The binder covered a patch of a glutathione S-transferase family protein from Cyanobacteriota where several helices and their neighbouring loops present a mixture of hydrophobic and polar side chains. All structures and binding effects described here came from computation, and none was measured.

Target sequence: MLKLYHNPISANSRRVWVALLEKDIPFEQVIVKLDGDQFAPEFVEISPFHHIPVLVDGDFILVESLAILDYLEAKYSQTPLLPTDAKALATVRMVEMVTVNELSPILTRLSSEIMGFTKEPEKLEQAKQKAHKVLNFFEGLLGGHPYFISNCLTRADIVAGTMIPWLPSLGVPLDEYPKLKYCSELTQLI

Starting binder, a 63-residue minibinder: LRELLRAVGIRLPASMVLIDAFQSGAAPRSGIDFSPEERAEVYRRARRLKREYRALDRELARQ

Predicted structure:
């Protein structure tokens, strides 16, 4: 039985958790509390960088949510979350990498400013501007479709969908991005 | 399907978004070097919101 060491609140954890559910894969949840359990000696043995999520498959231990998604895609191909068409596959991977490389640091900066750990108004404004650039880019890719790849749910929707809804409460409203706003609001209403 | 969509798109307060950054390894890419004392303060503030977090955590764990 697969074990997922995670916390359901974490965006990276939720990406793996949603993929497991969508693929109908049985797994055991091992909850890592948001109060420092990631530093416990028994957890450090499987996650030397103290990060979640961690997937354990027998004696195989895998860190990094996107690597875990690749493992699940290869091992459980019955319900694919990646397309096979070259341009569509590249688009999915591009959305994933833009989310991880551009949105994650933006969210950290915005949250730090709100909490008062940083008071750097020029960097706050830069982070908001970068957020709008990413949102413009994603809005264009979404086009008139319910998912980034037409009518197909893929890892692109799962990965970006875990972070985009966090932006309004951090001072980046979605009003200028009606397609993303609709998708984000739909997930909250359901 | 409803539980799946809830799992994807929840909103979080700034303290919990920052805890996610700590636990996922994303925080260093921001260019902010959080001290151990600052990390502890984030966890303290998140604990004040813990009733909402516990309720959500229990609901998601039932899925």
């Amino acid at each position: 039985m697969l074990k997922l060491y995670h916390n359901p609140i974490s965006a990276n954890s939720r990406r793996v958790w949603v993929a497991l559910l969508e693929k109908d894969i049985p797994f055991e949840q091992v909850i890592v509390k948001l109060d420092g359990d990631q530093f416990a000696p028994e957890f450090v043995e499987i996650s030397p960088f103290h990060h979640i999520p961690v997937l354990v498959d027998g004696d195989f231990i895998l860190v990094e949510s996107l690597a875990i998604l690749d493992y699940l895609e290869a091992k459980y191909s019955q319900t694919p979350l990646l397309p096979t068409d070259a341009k569509a596959l590249a688009t999915v991977r591009m959305v994933e990498m833009v989310t991880v490389n551009e949105l994650s640091p933006i969210l950290t900066r915005l949250s730090s400013e709100i909490m008062g750990f940083t008071k750097e108004p020029e960097k706050l404004e830069q982070a908001k501007q970068k957020a709008h650039k990413v949102l413009n880019f994603f809005e264009g890719l979404l086009g008139g479709h319910p998912y980034f790849i037409s009518n197909c749910l893929t890892r692109a929707d799962i990965v970006a969908g875990t972070m985009i809804p966090w932006l309004p409460s951090l001072g980046v409203p979605l009003d200028e991005y009606p397609k993303l706003k609709y998708c984000s609001e739909l997930t909250q209403l359901i | 399907l409803r539980e799946l969509l809830r799992a994807v798109g929840i909103r979080l307060p700034a303290s919990m978004v920052l805890i996610d950054a700590f636990q996922s390894g994303a925080a260093p890419r921001s260019g902010i070097d959080f001290s151990p004392e600052e990390r502890a303060e984030v966890y303290r503030r998140a604990r004040r919101l813990k009733r909402e977090y516990r309720a959500l955590d229990r609901e998601l764990a039932r899925q």

Each mutant was made from, and compared with, the best design so far, called the template. The first template was the starting binder, which could not be placed on the target with confidence.

## Mutant 1: E3F

E3F put an aromatic ring in place of a charged side chain early in the binder's first helix, where Glu3 had no reliable contacts. The mutant was predicted to bind worse and was dropped. Its placement was also uncertain, so contacts could not explain the loss.

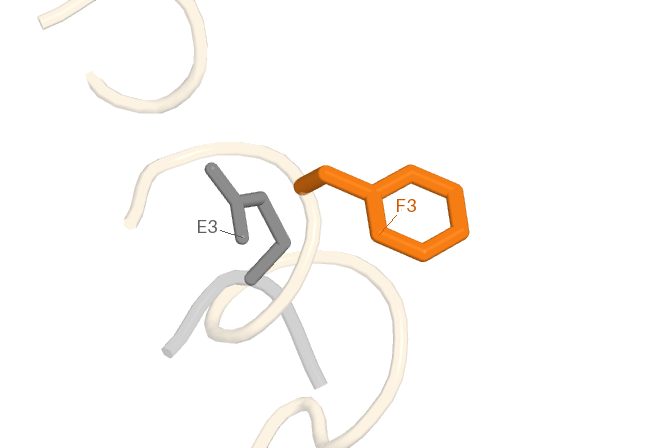
E3F, with the old binder laid onto the new pose and no target residue near enough to draw; close-ups show old side chains in gray, new ones in orange and target residues in blue. In every panel, a dashed line is a polar contact in that particular model; only those that persist from model to model count as bonds in the text.

## Mutant 2: L12R

Binder Leu12, also in the first helix and without known partners, became a long, positively charged arginine. The mutation was predicted to be harmless but no help, and the template stayed. The binder still lacked a settled position, and the tolerance of a charge suggested that leucine's hydrophobicity mattered little at this stage.

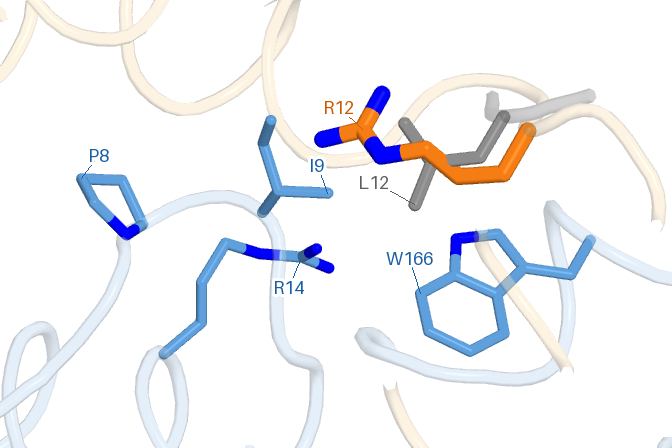
L12R with target Pro8, Ile9, Arg14 and Trp166.

## Mutant 3: V8A/A26V/L56I

This mutant changed one aliphatic residue in each binder helix, shrinking Val8, enlarging Ala26 and moving the branch point of Leu56. None had established contacts. Predicted binding was about the same, and the set was not kept. No convincing complex appeared, and the three effects could have been negligible or could have cancelled.

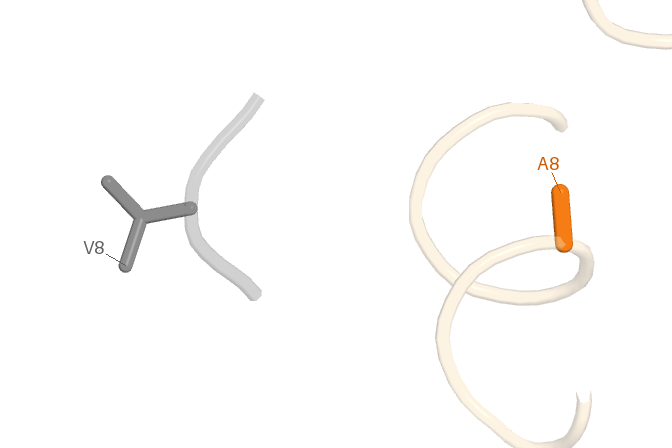
V8A, with the old binder laid onto the new pose and no target residue within drawing range.

## Mutant 4: L12Q

L12Q replaced binder Leu12, still without assignable partners, with a neutral polar amide. It was predicted to bind about as well as the template, which was retained. The pose remained unresolved. As with arginine, a flexible polar side chain seemed acceptable here.

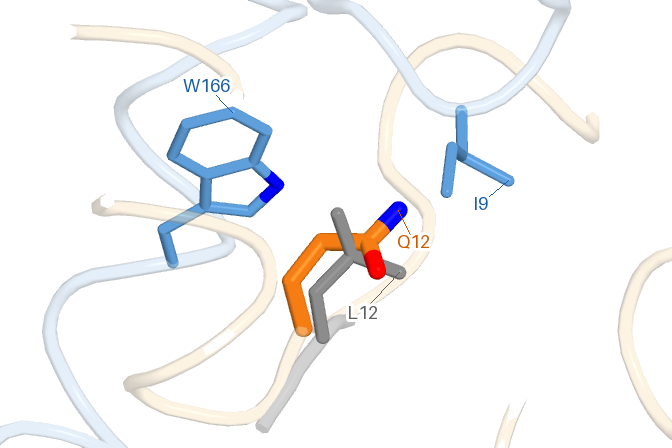
L12Q beside target Ile9 and Trp166.

## Mutant 5: L12I

L12I kept the size and hydrophobicity of binder Leu12, whose contacts were undefined, but moved its branch next to the backbone. This mutation was predicted to be harmful and was discarded. There was again no dependable interface to inspect. Such beta-branched residues suit helices less well than leucine, arginine or glutamine, which might account for all three results at this position.

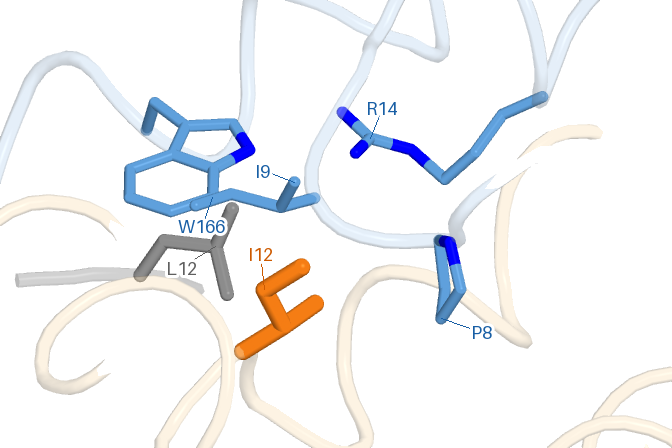
L12I with target Pro8, Ile9, Arg14 and Trp166.

## Mutant 6: E41K

E41K reversed a charge in the binder's third helix, where Glu41 had no trustworthy target contacts. The prediction was for worse binding, so glutamate stayed. The mutant's position on the target was uncertain too. Lysine might have repelled the binder's own Arg44 and Arg45, a turn along the helix.

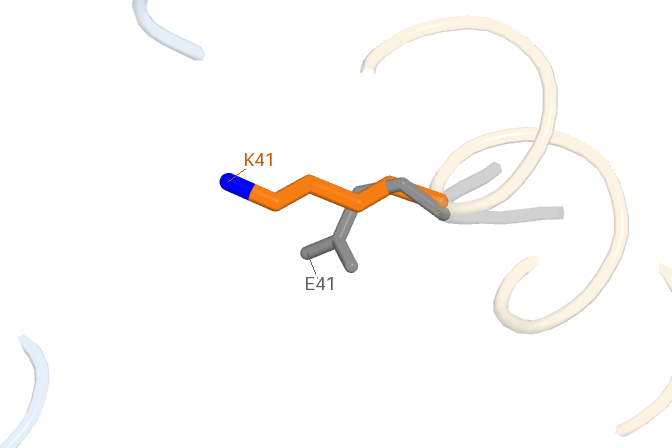
E41K, with the old binder laid onto the new pose and no target residue close enough to show.

## Mutant 7: L18V

Binder Leu18, a first-helix residue with no partners yet established, was shortened to valine. L18V was predicted to be harmful and was set aside. With neither design securely docked, the cause was unclear, although valine offers less hydrophobic surface and favors helices less.

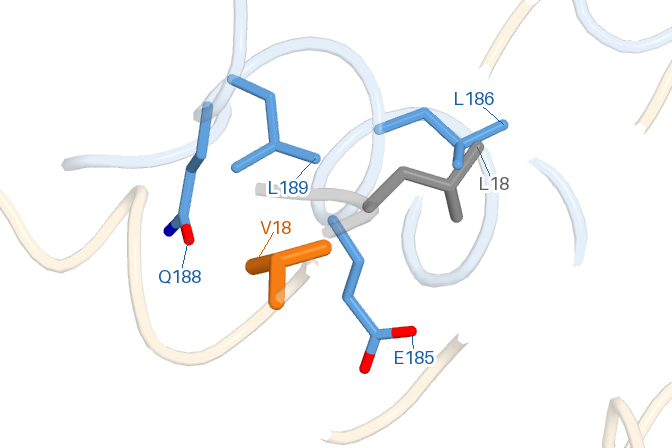
L18V, with the old binder laid onto the new pose, near target Glu185, Leu186, Gln188 and Leu189.

## Mutant 8: L4V

L4V made the same substitution near the start of that helix, where the contacts of binder Leu4 were likewise unknown. The mutant was predicted to bind worse, leaving the template unchanged. It gave no credible pose, but as with L12I and L18V, beta-branching might have unsettled the helix.

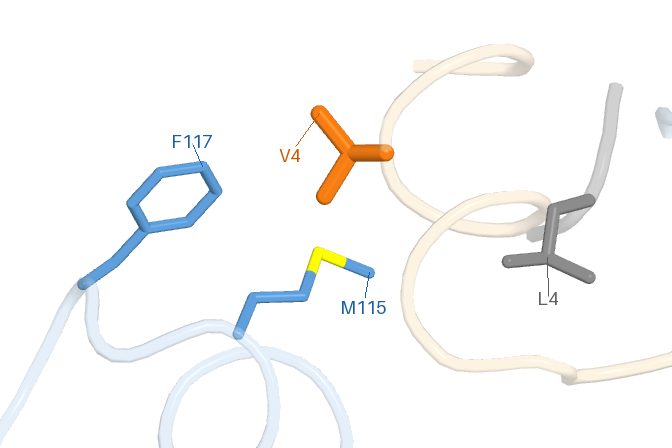
L4V, with the old binder laid onto the new pose, near target Met115 and Phe117.

## Mutant 9: A7E

A7E added a negative charge to the first helix at binder Ala7, which had no identifiable partners. This mutant was predicted to bind far better and became the template. The binder now took up a defined position, yet Glu7 made no consistent contact with the target. The benefit was therefore probably indirect. Glutamate could have steadied the helix by pairing with binder Arg11, one turn away, though the contacts did not establish this.

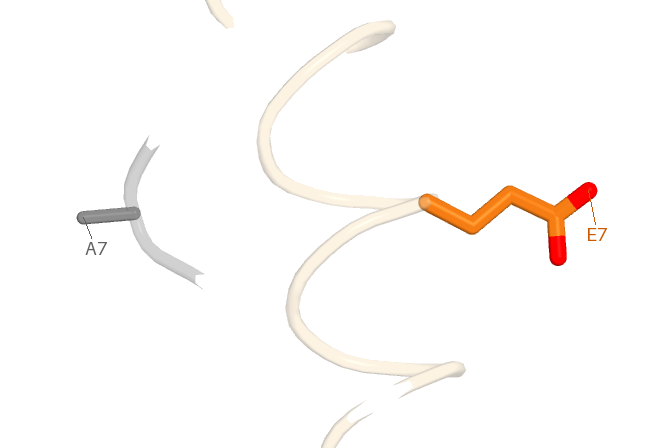
A7E, with the old binder laid onto the new pose and no target residue near enough to appear.

## Mutant 10: I32N

In the new template, binder Ile32 lay in a loop and rested against target Arg109 and Thr118. I32N exchanged it for a polar residue of similar size. Far worse binding was predicted, and isoleucine was kept. The mutant no longer docked convincingly. Isoleucine probably covered the nonpolar parts of the arginine and threonine side chains, a job poorly suited to an amide that prefers water or hydrogen-bond partners.

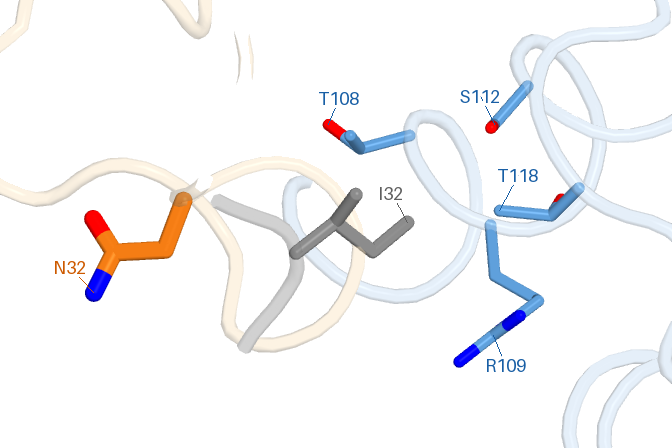
I32N among target Thr108, Arg109, Ser112 and Thr118.

## Mutant 11: L18F/S24G/E38M

In the binder's first helix, Leu18 nestled among target Thr108, Ser111, Ser112, Met115 and Phe117, and Ser24 hydrogen-bonded to target Asn12. Glu38, in the third helix, leaned on target Phe117. Replacing them with phenylalanine, glycine and methionine was predicted to be very harmful, and the template stood.

The defined pose was lost. Phenylalanine might have crowded a site that fitted leucine, glycine removed a hydrogen-bonding hydroxyl and could have loosened the helix, and methionine removed a charge. The blame could not be assigned to any one of them.

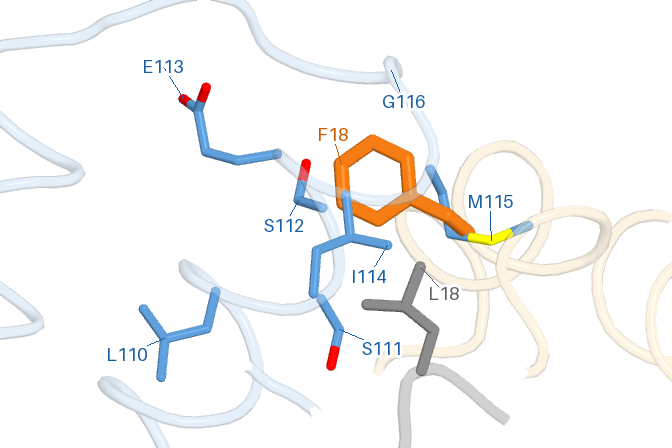
L18F, with the mutant laid onto the earlier design's pose, beside target Leu110, Ser111, Ser112, Glu113, Ile114, Met115 and Gly116.

## Mutant 12: Y43R

Binder Tyr43, in the third helix, lay against Leu34 in a target loop. Y43R swapped its ring for a flexible, charged side chain. The mutant was predicted to bind far worse and was not carried forward. It could not be placed reliably. A broad aromatic face is a good partner for leucine, and arginine probably could not supply the same hydrophobic cover.

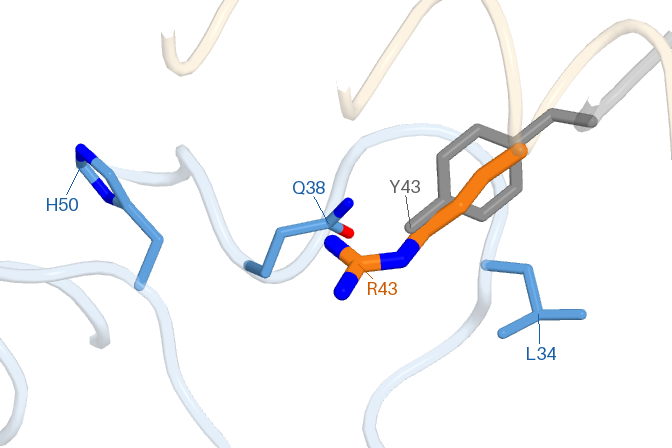
Y43R with target Leu34, Gln38 and His50.

## Mutant 13: L49T

Further along the third helix, binder Leu49 had no persistent contact with the target. L49T made it smaller, more polar and beta-branched. The mutation was predicted to be very harmful, so leucine remained. The binder lost its defined placement, which target contacts did not explain. Leu49 might have supported the binder's own fold, with threonine weakening the helix or its packing.

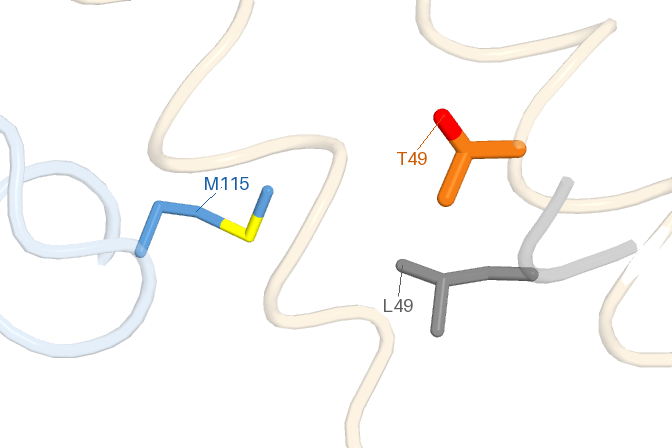
L49T near target Met115, with the mutant laid onto the earlier design's pose.

## Mutant 14: R11Y/I32N/E41F

This mutant combined I32N with aromatic substitutions in the first and third helices. In the template, binder Arg11 touched target Met115, Ile32 touched target Arg109 and Thr118, and Glu41 touched target Phe117. The combination was predicted to bind far worse and was dropped.

A pose survived, with altered contacts. Tyr11 met target Ile114, Phe41 met target Met115 and Phe117, and Asn32 held no lasting contact. Elsewhere, the backbone of binder Gly9 gained a hydrogen bond to target Ser169, binder Ala21 reached target Thr108, and binder Ile19 moved from target Leu34 to Ile9. Binder Gln23 lost its contact with target Ile52, including their backbone hydrogen bond. I32N, already damaging alone, was a likely contributor, and the new contacts apparently did not compensate.

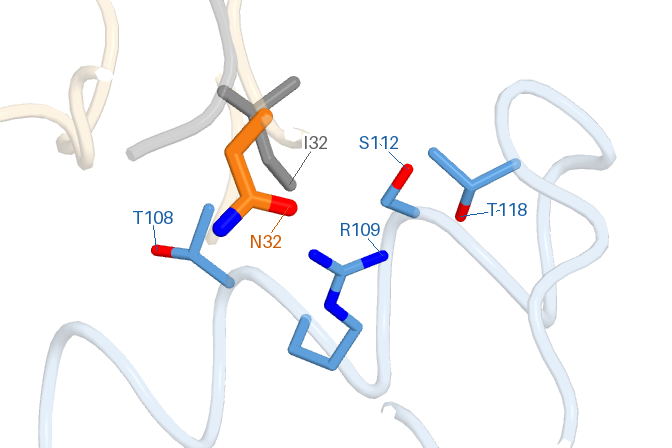
I32N in the triple mutant, with target Thr108, Arg109, Ser112 and Thr118.

## Mutant 15: Q23S/E38D/A46Y

Binder Gln23, late in the first helix, touched target Ile52 and shared a backbone hydrogen bond with it. In the third helix, Glu38 touched target Phe117, while Ala46 had no regular partner. The first two were shortened to serine and aspartate, and the last was enlarged to tyrosine. The mutant was predicted to bind better, and all three mutations entered the template.

Ser23 preserved the Ile52 interactions and also met target Leu34. Asp38 retained both the charge and the Phe117 contact. Tyr46 reached target Ile9, as did the unchanged binder Ile19. Better coverage of hydrophobic Ile9 and Leu34 was a plausible reason for the gain, but no mutation was tested alone.

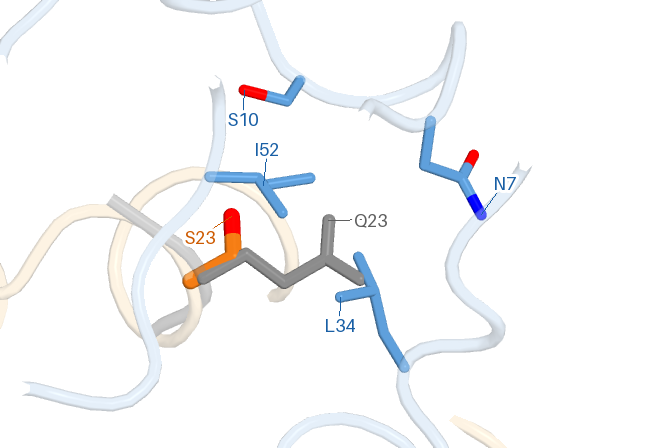
Q23S with target Asn7, Ser10, Leu34 and Ile52.

## Mutant 16: P13T

Binder Pro13 sat within the first helix, touching target Ser169. P13T replaced its ring with a small side chain bearing a methyl and a hydroxyl. Far better binding was predicted, and this mutant became the template.

Thr13 kept the Ser169 contact and added target Trp166 and Leu170. Binder Asp20 gained a hydrogen bond to target Asn12, while binder Leu18 lost touch with target Ser112, and binder Ser30 with target Pro105. Proline lacks the backbone NH that a helix needs for hydrogen bonding, so even a beta-branched replacement might have let the helix settle more favorably. Threonine's methyl group probably also suited the hydrophobic tryptophan and leucine.

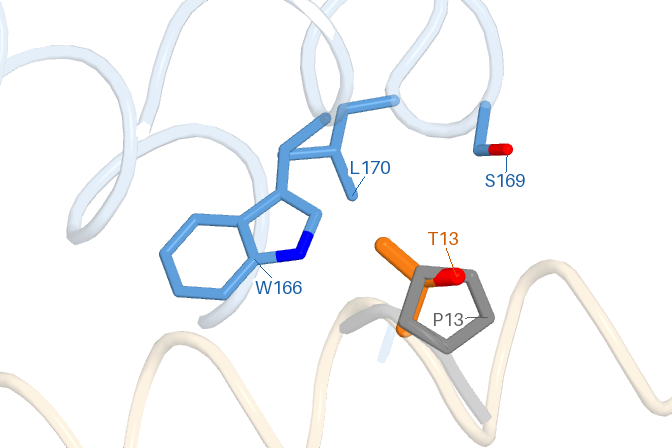
P13T with target Trp166, Ser169 and Leu170.

## What the predictions favor

The best design was mutant 16, carrying A7E/P13T/Q23S/E38D/A46Y. It had a confidently modelled interface and was predicted to bind far better than the starting binder.

Final sequence: LRELLREVGIRLTASMVLIDAFSSGAAPRSGIDFSPEDRAEVYRRYRRLKREYRALDRELARQ

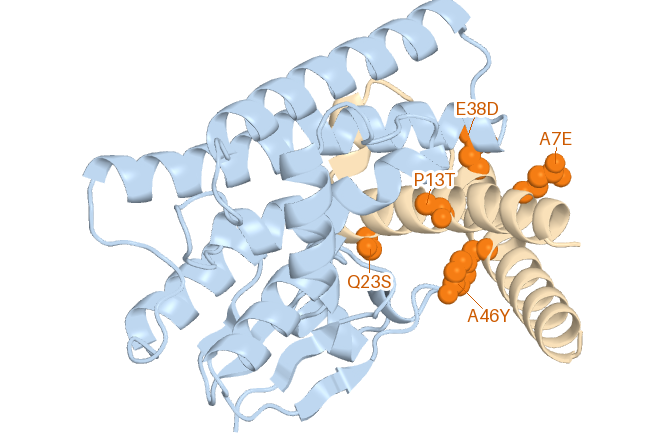
The whole final complex, with the target in pale blue, the binder in pale orange and side chains that differ from the start as orange spheres.

The predictions favored a first helix offering small or aliphatic side chains to the target's helices. Binder Thr13 and Val17 met target Trp166, while Ile10, Ala14 and Leu18 together covered target Ile114, Met115 and Phe117. Further along, short polar residues supplied hydrogen bonds: binder Asp20 to target Ser10, Ala11 and Asn12, Ser24 to target Asn12, and the Ser23 backbone to target Ile52. Of these binder residues, only Thr13 was supported by a single mutation in a defined pose.

Around that helix, the models favored hydrophobic cover, with binder Ile32 on target Arg109 and Thr118, Tyr43 on target Leu34, and Met16, Ile19 and Tyr46 on target Ile9. Binder Phe34, Asp38, Glu41 and Val42 surrounded target Phe117, and binder Arg45 hydrogen-bonded to the backbone of target Met115. Away from the interface, Glu7 and Leu49 were preferred, perhaps for the sake of the fold.

The predictions argued against proline at binder position 13, asparagine at 32, arginine at 43 and threonine at 49. On weaker evidence, gathered before any pose was defined, they also disfavored phenylalanine at 3, lysine at 41 and beta-branched replacements for the leucines at 4, 12 and 18.